# Refining an antibody against a YopX domain protein

The target was a YopX protein domain-containing protein from Calditrichota: MKHTFLYQEGVWKANGIFSDENRQDIEVNGQMDIRHVKNSWIAESFLEMQLKEPVQIMNRYQIDVPETEQPFLSWTALNMALGPTKGHFVVVGDTIFSLFQTSDGQRGSESFRKIDDQHYHNKGFLIENDKVVSCWEIGWKKNNAE

The starting binder was an antibody Fv: VH: QVQLQESGPGLVAPSQSLSITCTVSGFSLTFNFDNWVRQPPGKGLEWLGMILNSGSTSYNSALKSRLSISKDNSKSQVFLKMNSLHTDDTARYYCARGLGQRATYWGQGTTLTVSS VL: DIVLTQSPASLSASVGETVTITCRASGNISLFLAWYQQKQGKSPQLLVYYAESLADGVPSRFSGSGSGTQYSLKINSLQPEDFGSYYCQHSNDLSFTFGGGTKLEIK

The site lay mainly on the target's strands, where hydrophobic I42, F46 and M58 sat among acidic D33, E44 and E48 and basic R35 and R60. Antibody residues are labelled heavy or light and numbered sequentially along each chain; unlabelled residues belong to the target. All structures and outcomes here were computed, not measured. Each trial mutated the best design so far, called the baseline.

## Trial 1

Heavy F31→D, L52→W and Q101→S together gave a large improvement in predicted affinity.

In CDR-H1, heavy F31 had packed on Q31 and F46, whereas aspartate made a backbone hydrogen bond with Q31. In CDR-H2, heavy W52 kept leucine's contacts with F46 and Q56, using a broader surface. In CDR-H3, heavy Q101 had packed on E44 and M58 and hydrogen-bonded to R60. Serine instead bonded to E44 through both side chain and backbone, perhaps because its small size allowed a close approach. No mutation could be credited alone, and all three entered the baseline.

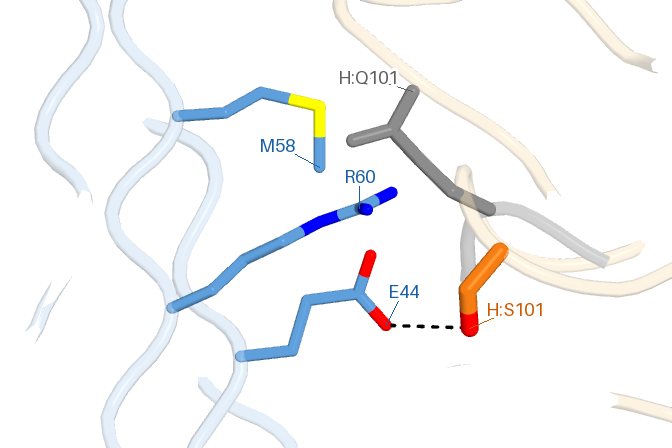
Heavy Q101→S near E44, M58 and R60, with the old side chain gray, the new one orange and target residues blue. Here and below, any dashes link polar atoms that lie close in one sampled model; some don't hold up in repeat predictions, and the text doesn't count them.

## Trial 2

Relative to the baseline, heavy R102→E greatly weakened the predicted association.

This CDR-H3 arginine had formed a salt bridge with D33 while lying near the like-charged R35. The variant could not be placed reliably on the target, so its contacts were unknown. Bringing a negative charge near D33 and E44 was a plausible cause. Arginine stayed.

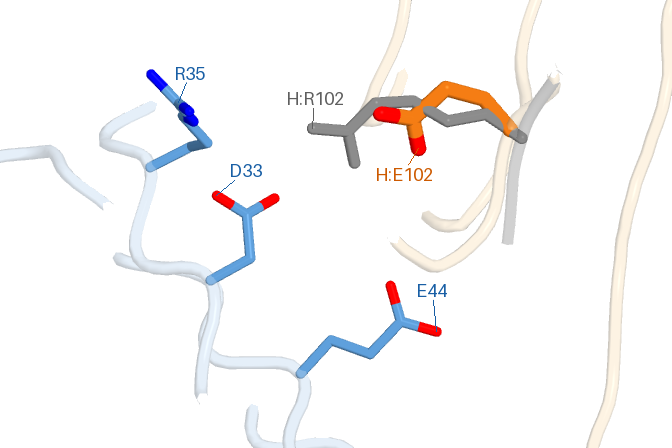
Heavy R102→E near D33, R35 and E44, with the variant laid onto the earlier design's pose.

## Trial 3

For light S30→L, L31→I and F96→Y, binding was expected to rise.

In CDR-L1, light S30 had only grazed Q62, but leucine reached T76, A77 and L78, a patch suited to a nonpolar side chain. Light I31 packed on I42 and Q62 as leucine had, and light 96 in CDR-L3 made no lasting target contact in either form. The added packing at light 30 was the likeliest explanation, though it was not tested alone. All three were carried forward.

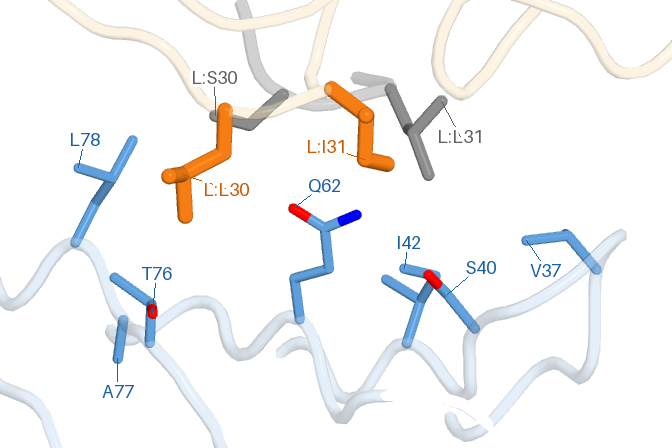
Light S30→L and L31→I beside I42, Q62, T76, A77 and L78.

## Trial 4

The light D93→Y variant was predicted to bind about as well as the baseline.

In CDR-L3, aspartate had packed on M80. Tyrosine extended this to M58, L78 and N79 and hydrogen-bonded to the N79 backbone. Meanwhile heavy D31 lost a salt bridge with K13, which may have offset the gain. A larger footprint brought no clear benefit, so aspartate remained.

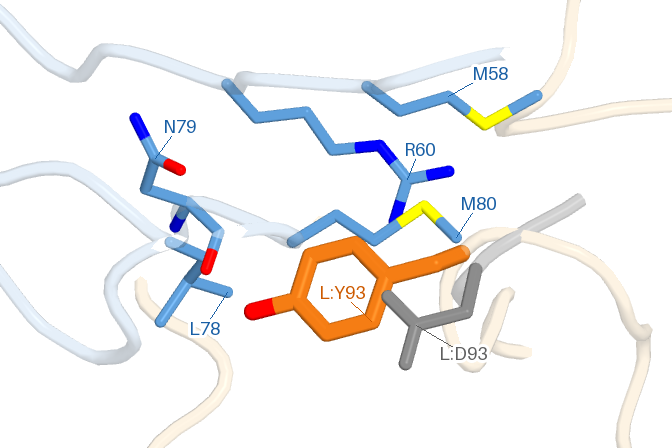
Light D93→Y among M58, R60, L78, N79 and M80.

## Trial 5

Combining heavy F33→L, heavy S56→P and light L94→P sharply weakened modelled binding.

Heavy F33 had packed on F46, a contact leucine did not sustain. Heavy S56 had hydrogen-bonded to E48 and Q56, while proline, which has no donor group, merely packed on Q56. Light L94 had covered F46, Q56, M58 and M80, and its replacement only brushed M80. Stripping both packing and hydrogen bonds from around F46 probably explained the decline. The set was discarded.

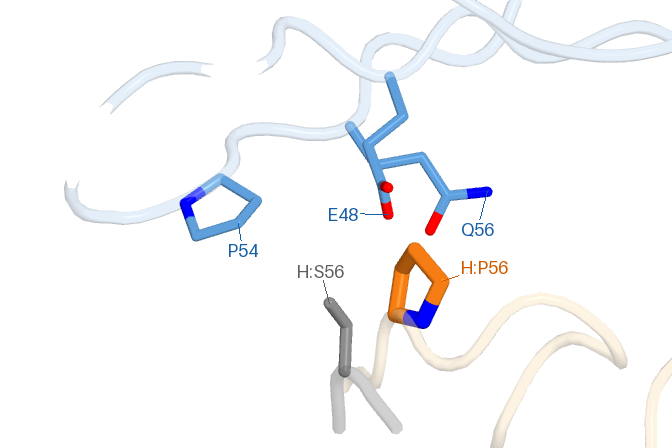
Heavy S56→P next to E48, P54 and Q56.

## Trial 6

With heavy D31→S, heavy W52→F and light I31→T introduced, the computed verdict was a large impairment.

Heavy S31 lost aspartate's salt bridge with K13 and its packing on Q31. Light T31, smaller and more polar than isoleucine, scarcely reached I42 and Q62. Heavy F52 still packed on F46 and added E48 and Q56, so the contacts pointed more toward the other two mutations, without proving it. None was kept.

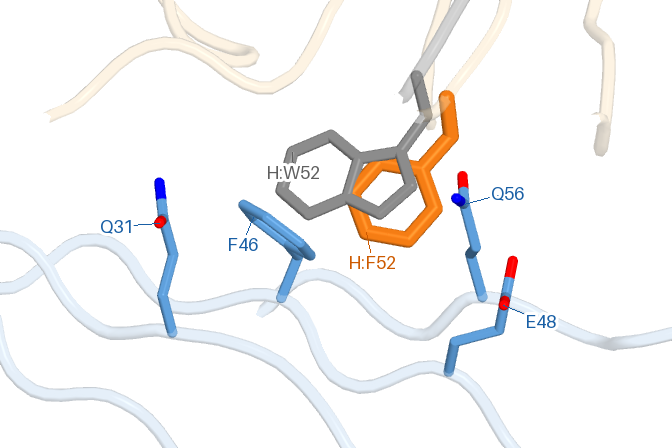
Heavy W52→F near Q31, F46, E48 and Q56.

## Trial 7

Heavy S56→N, S101→R and R102→E brought a large decline in predicted affinity.

Heavy N56 kept the hydrogen bond to E48 but only packed on Q56. Heavy R101 gave up serine's bond to E44, packing on E44, M58 and R60 with its positive charge close to R60. Heavy E102 gained a salt bridge with R35 but faced E44, which had been arginine's partner in this baseline. The new like-charge pairings may have outweighed the new bridge, and the baseline stood.

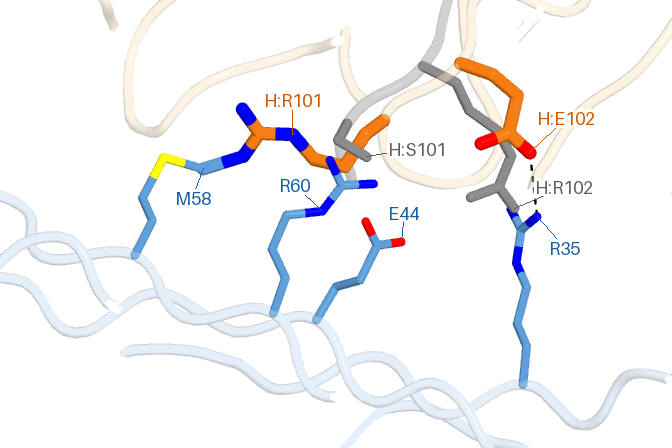
Heavy S101→R and R102→E among R35, E44, M58 and R60.

## Trial 8

Compared with the baseline, light Y50→I weakened the modelled association considerably.

This CDR-L2 tyrosine had packed on R35, I42 and E44 and hydrogen-bonded to E44. Isoleucine packed on R35, V37 and I42 but could not supply that bond, and the salt bridge from heavy R102 to E44 also disappeared. This mixed surface seemed to suit a ring with a polar tip, so tyrosine was retained.

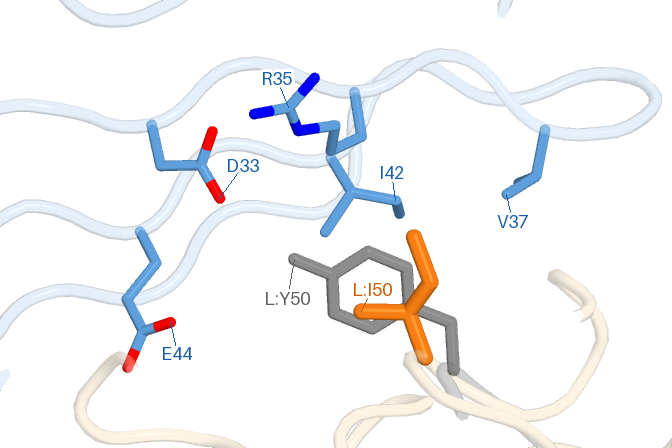
Light Y50→I beside D33, R35, V37, I42 and E44.

## Trial 9

For heavy S54→R, binding was expected to fall steeply.

The CDR-H2 serine had hydrogen-bonded to E48. Arginine might have seemed a natural partner for that acid, yet it formed no salt bridge and only skimmed N29 and G30. It was probably too long to engage E48 from this position, and serine stayed.

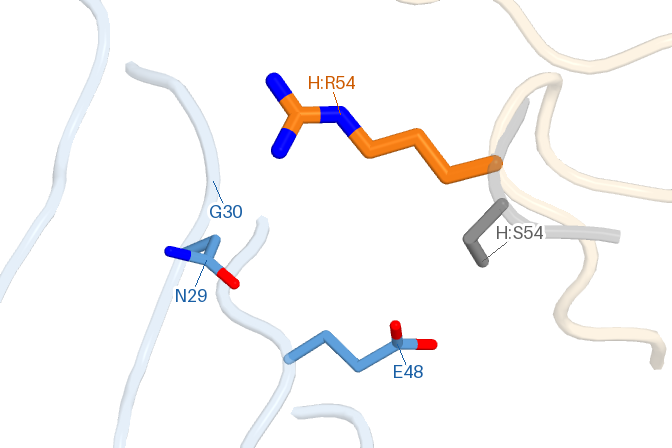
Heavy S54→R near N29, G30 and E48.

## Trial 10

The variant with heavy D31→K, light L30→H and light I31→L was predicted to be a much weaker binder than the baseline.

Heavy K31 made hydrogen bonds with N29 and Q31 but could not pair with the positive K13. Light H30 bonded to T76 and kept L78, but lost leucine's packing on T76 and A77. Light L31 touched I42 and Q62 as before. The charge reversal or the thinner nonpolar cover could have been responsible. The combination was dropped.

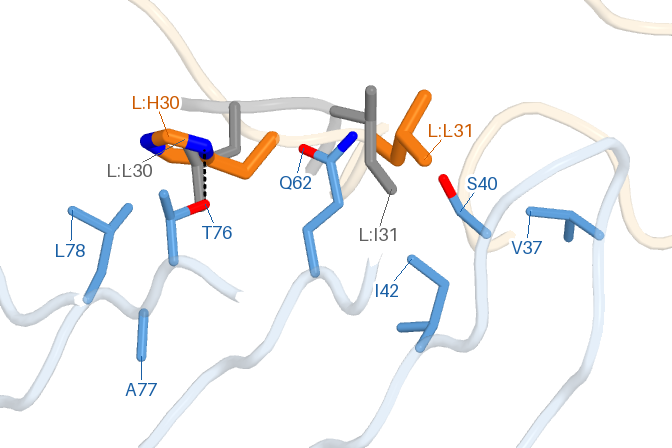
Light L30→H and I31→L beside I42, Q62, T76, A77 and L78.

## Trial 11

Light F32→W markedly weakened predicted binding.

Both rings packed on I42, E44 and R60 from CDR-L1, but with tryptophan present, nearby light L30 lost T76 and A77. The bulkier ring may have shifted the loop, a cost that new hydrogen bonds elsewhere apparently did not repay. Phenylalanine was kept.

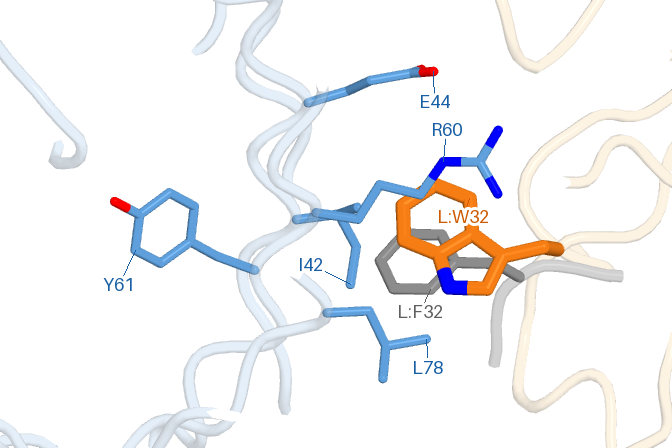
Light F32→W among I42, E44, R60, Y61 and L78.

## Trial 12

When light I31→L was introduced alone, the computed verdict was an improvement.

This restored the starting residue, and its partners remained I42 and Q62, so local contacts did not explain the gain. Elsewhere, backbone hydrogen bonds formed from heavy T30 to Q31 and from heavy G100 and S101 to E44, although the heavy D31 bridge to K13 was lost. Leucine may have let the antibody settle differently, and it joined the baseline. The result also suggested that light I31 had not driven the gain in trial 3, nor light L31 the loss in trial 10.

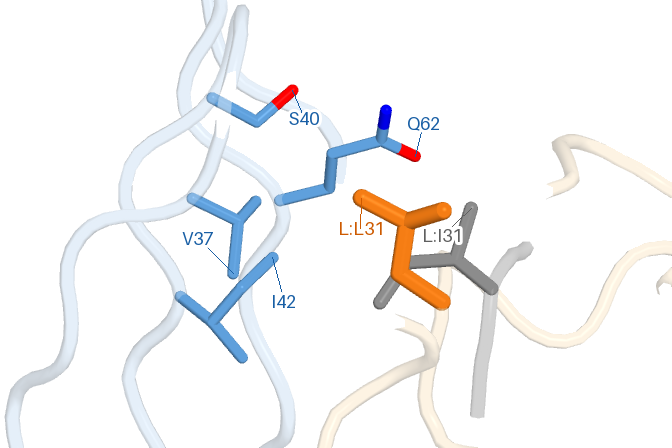
Light I31→L near V37, S40, I42 and Q62.

## Trial 13

Heavy R102→E, made on the updated baseline, produced a large drop in predicted affinity.

Arginine's salt bridge with D33 vanished, and glutamate sat close to the like-charged E44. Together with trial 2, this suggested that complementing the acidic residues mattered more than relieving repulsion from R35. Arginine stayed.

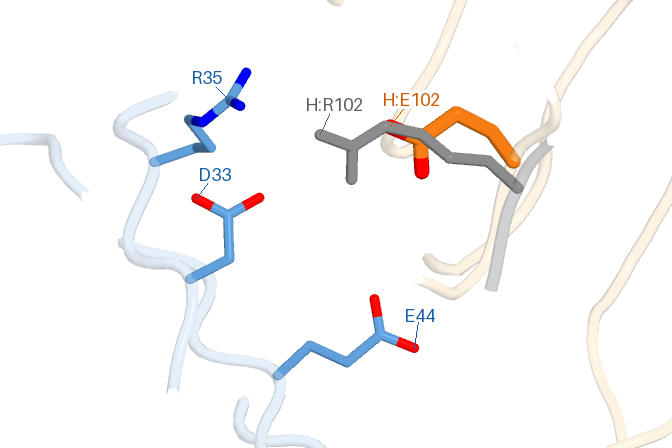
Heavy R102→E among D33, R35 and E44.

## Trial 14

Relative to the baseline, heavy W52→H left the predicted association essentially unchanged.

Tryptophan had packed on F46 and Q56 and hydrogen-bonded to E48. Histidine kept only F46, while heavy S56 picked up packing on Q56. A smaller ring therefore seemed adequate here. With no clear gain, tryptophan remained.

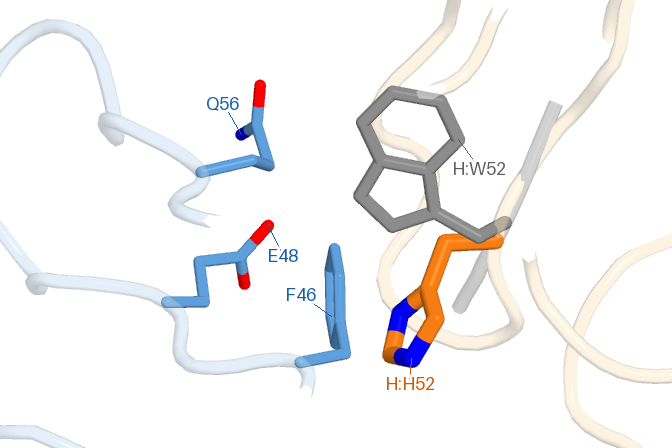
Heavy W52→H beside F46, E48 and Q56.

## Trial 15

For light N28→Y, L30→R and F32→M, binding was expected to fall substantially.

Light N28 had been in marginal contact with L78, and tyrosine found no stable partner. Light R30 kept Q62 and T76, hydrogen-bonding to the latter, but left A77 and L78. Light M32 retained R60 while losing I42 and E44. CDR-L1 thus surrendered much of its hydrophobic packing, a likely reason for the result. None was adopted.

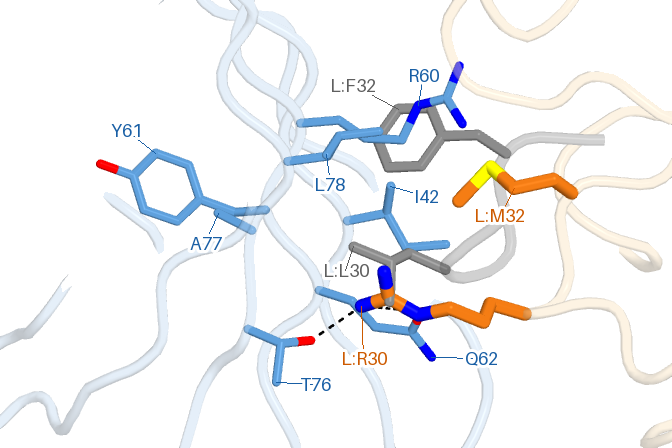
Light L30→R and F32→M near I42, R60, Q62, T76, A77 and L78.

## Trial 16

The light N92→Y variant was a weaker predicted binder than the baseline.

In CDR-L3, asparagine had lightly touched R60, while tyrosine packed on L78. Across the interface, heavy T30, W52 and G100 lost their hydrogen bonds to Q31, E48 and E44, respectively. Accommodating the ring may have disturbed the heavy chain's fit, and asparagine was retained.

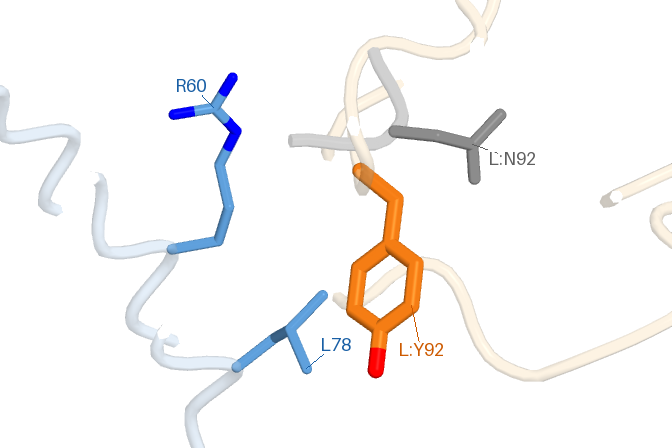
Light N92→Y near R60 and L78, with the old binder laid onto the new pose.

## Trial 17

Heavy S101→Y greatly weakened modelled binding.

Serine's side-chain and backbone hydrogen bonds to E44 gave way to packing alone, and heavy G100 also lost its bond to E44. Together with the glutamine and arginine seen here earlier, this suggested that larger side chains kept CDR-H3 from bonding closely with E44. Serine stayed.

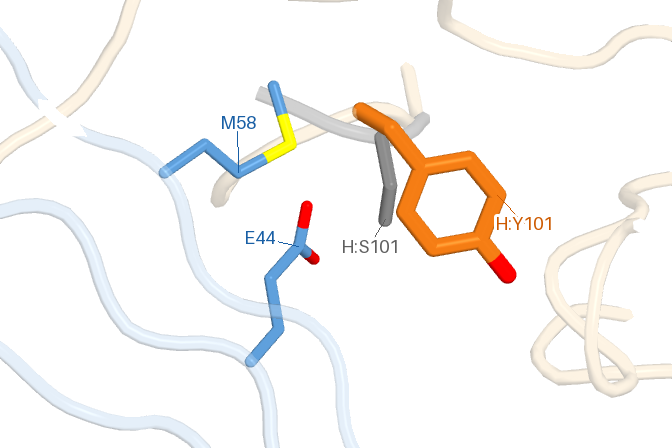
Heavy S101→Y beside E44 and M58.

## What the target wants from a binder

The best design came from trial 12 and was predicted to bind far better than the start, with a confidently modelled interface. It carried heavy F31→D, L52→W and Q101→S, plus light S30→L and F96→Y.

Its sequence was: VH: QVQLQESGPGLVAPSQSLSITCTVSGFSLTDNFDNWVRQPPGKGLEWLGMIWNSGSTSYNSALKSRLSISKDNSKSQVFLKMNSLHTDDTARYYCARGLGSRATYWGQGTTLTVSS VL: DIVLTQSPASLSASVGETVTITCRASGNILLFLAWYQQKQGKSPQLLVYYAESLADGVPSRFSGSGSGTQYSLKINSLQPEDFGSYYCQHSNDLSYTFGGGTKLEIK

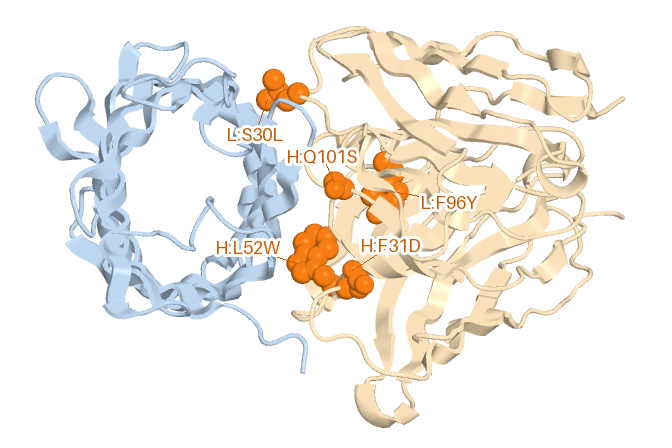
The final complex, with the target pale blue, the binder pale orange and side chains that differ from the start as orange spheres.

Around D33 and E44, the predictions favored a small hydrogen-bonding residue at heavy 101, a positive charge at heavy 102, and tyrosine's ring and hydroxyl at light 50. Near E48 and Q56, they favored short polar side chains at heavy 54 and 56.

The preferred packing came from leucines at light 30 and 31, covering T76 to L78 and I42, and from phenylalanine at light 32. F46 was covered by heavy F33, light L94 and a ring at heavy 52, where tryptophan and histidine served about equally. Evidence for heavy 31, 33 and 56 and light 30, 94 and 96 came only from combined mutations and was less certain.

The predictions argued against an acid at heavy 102, extra bulk at heavy 54 and 101 or light 32 and 92, and combinations that thinned the nonpolar cover. A new contact was no guarantee of progress, especially when established ones were lost elsewhere.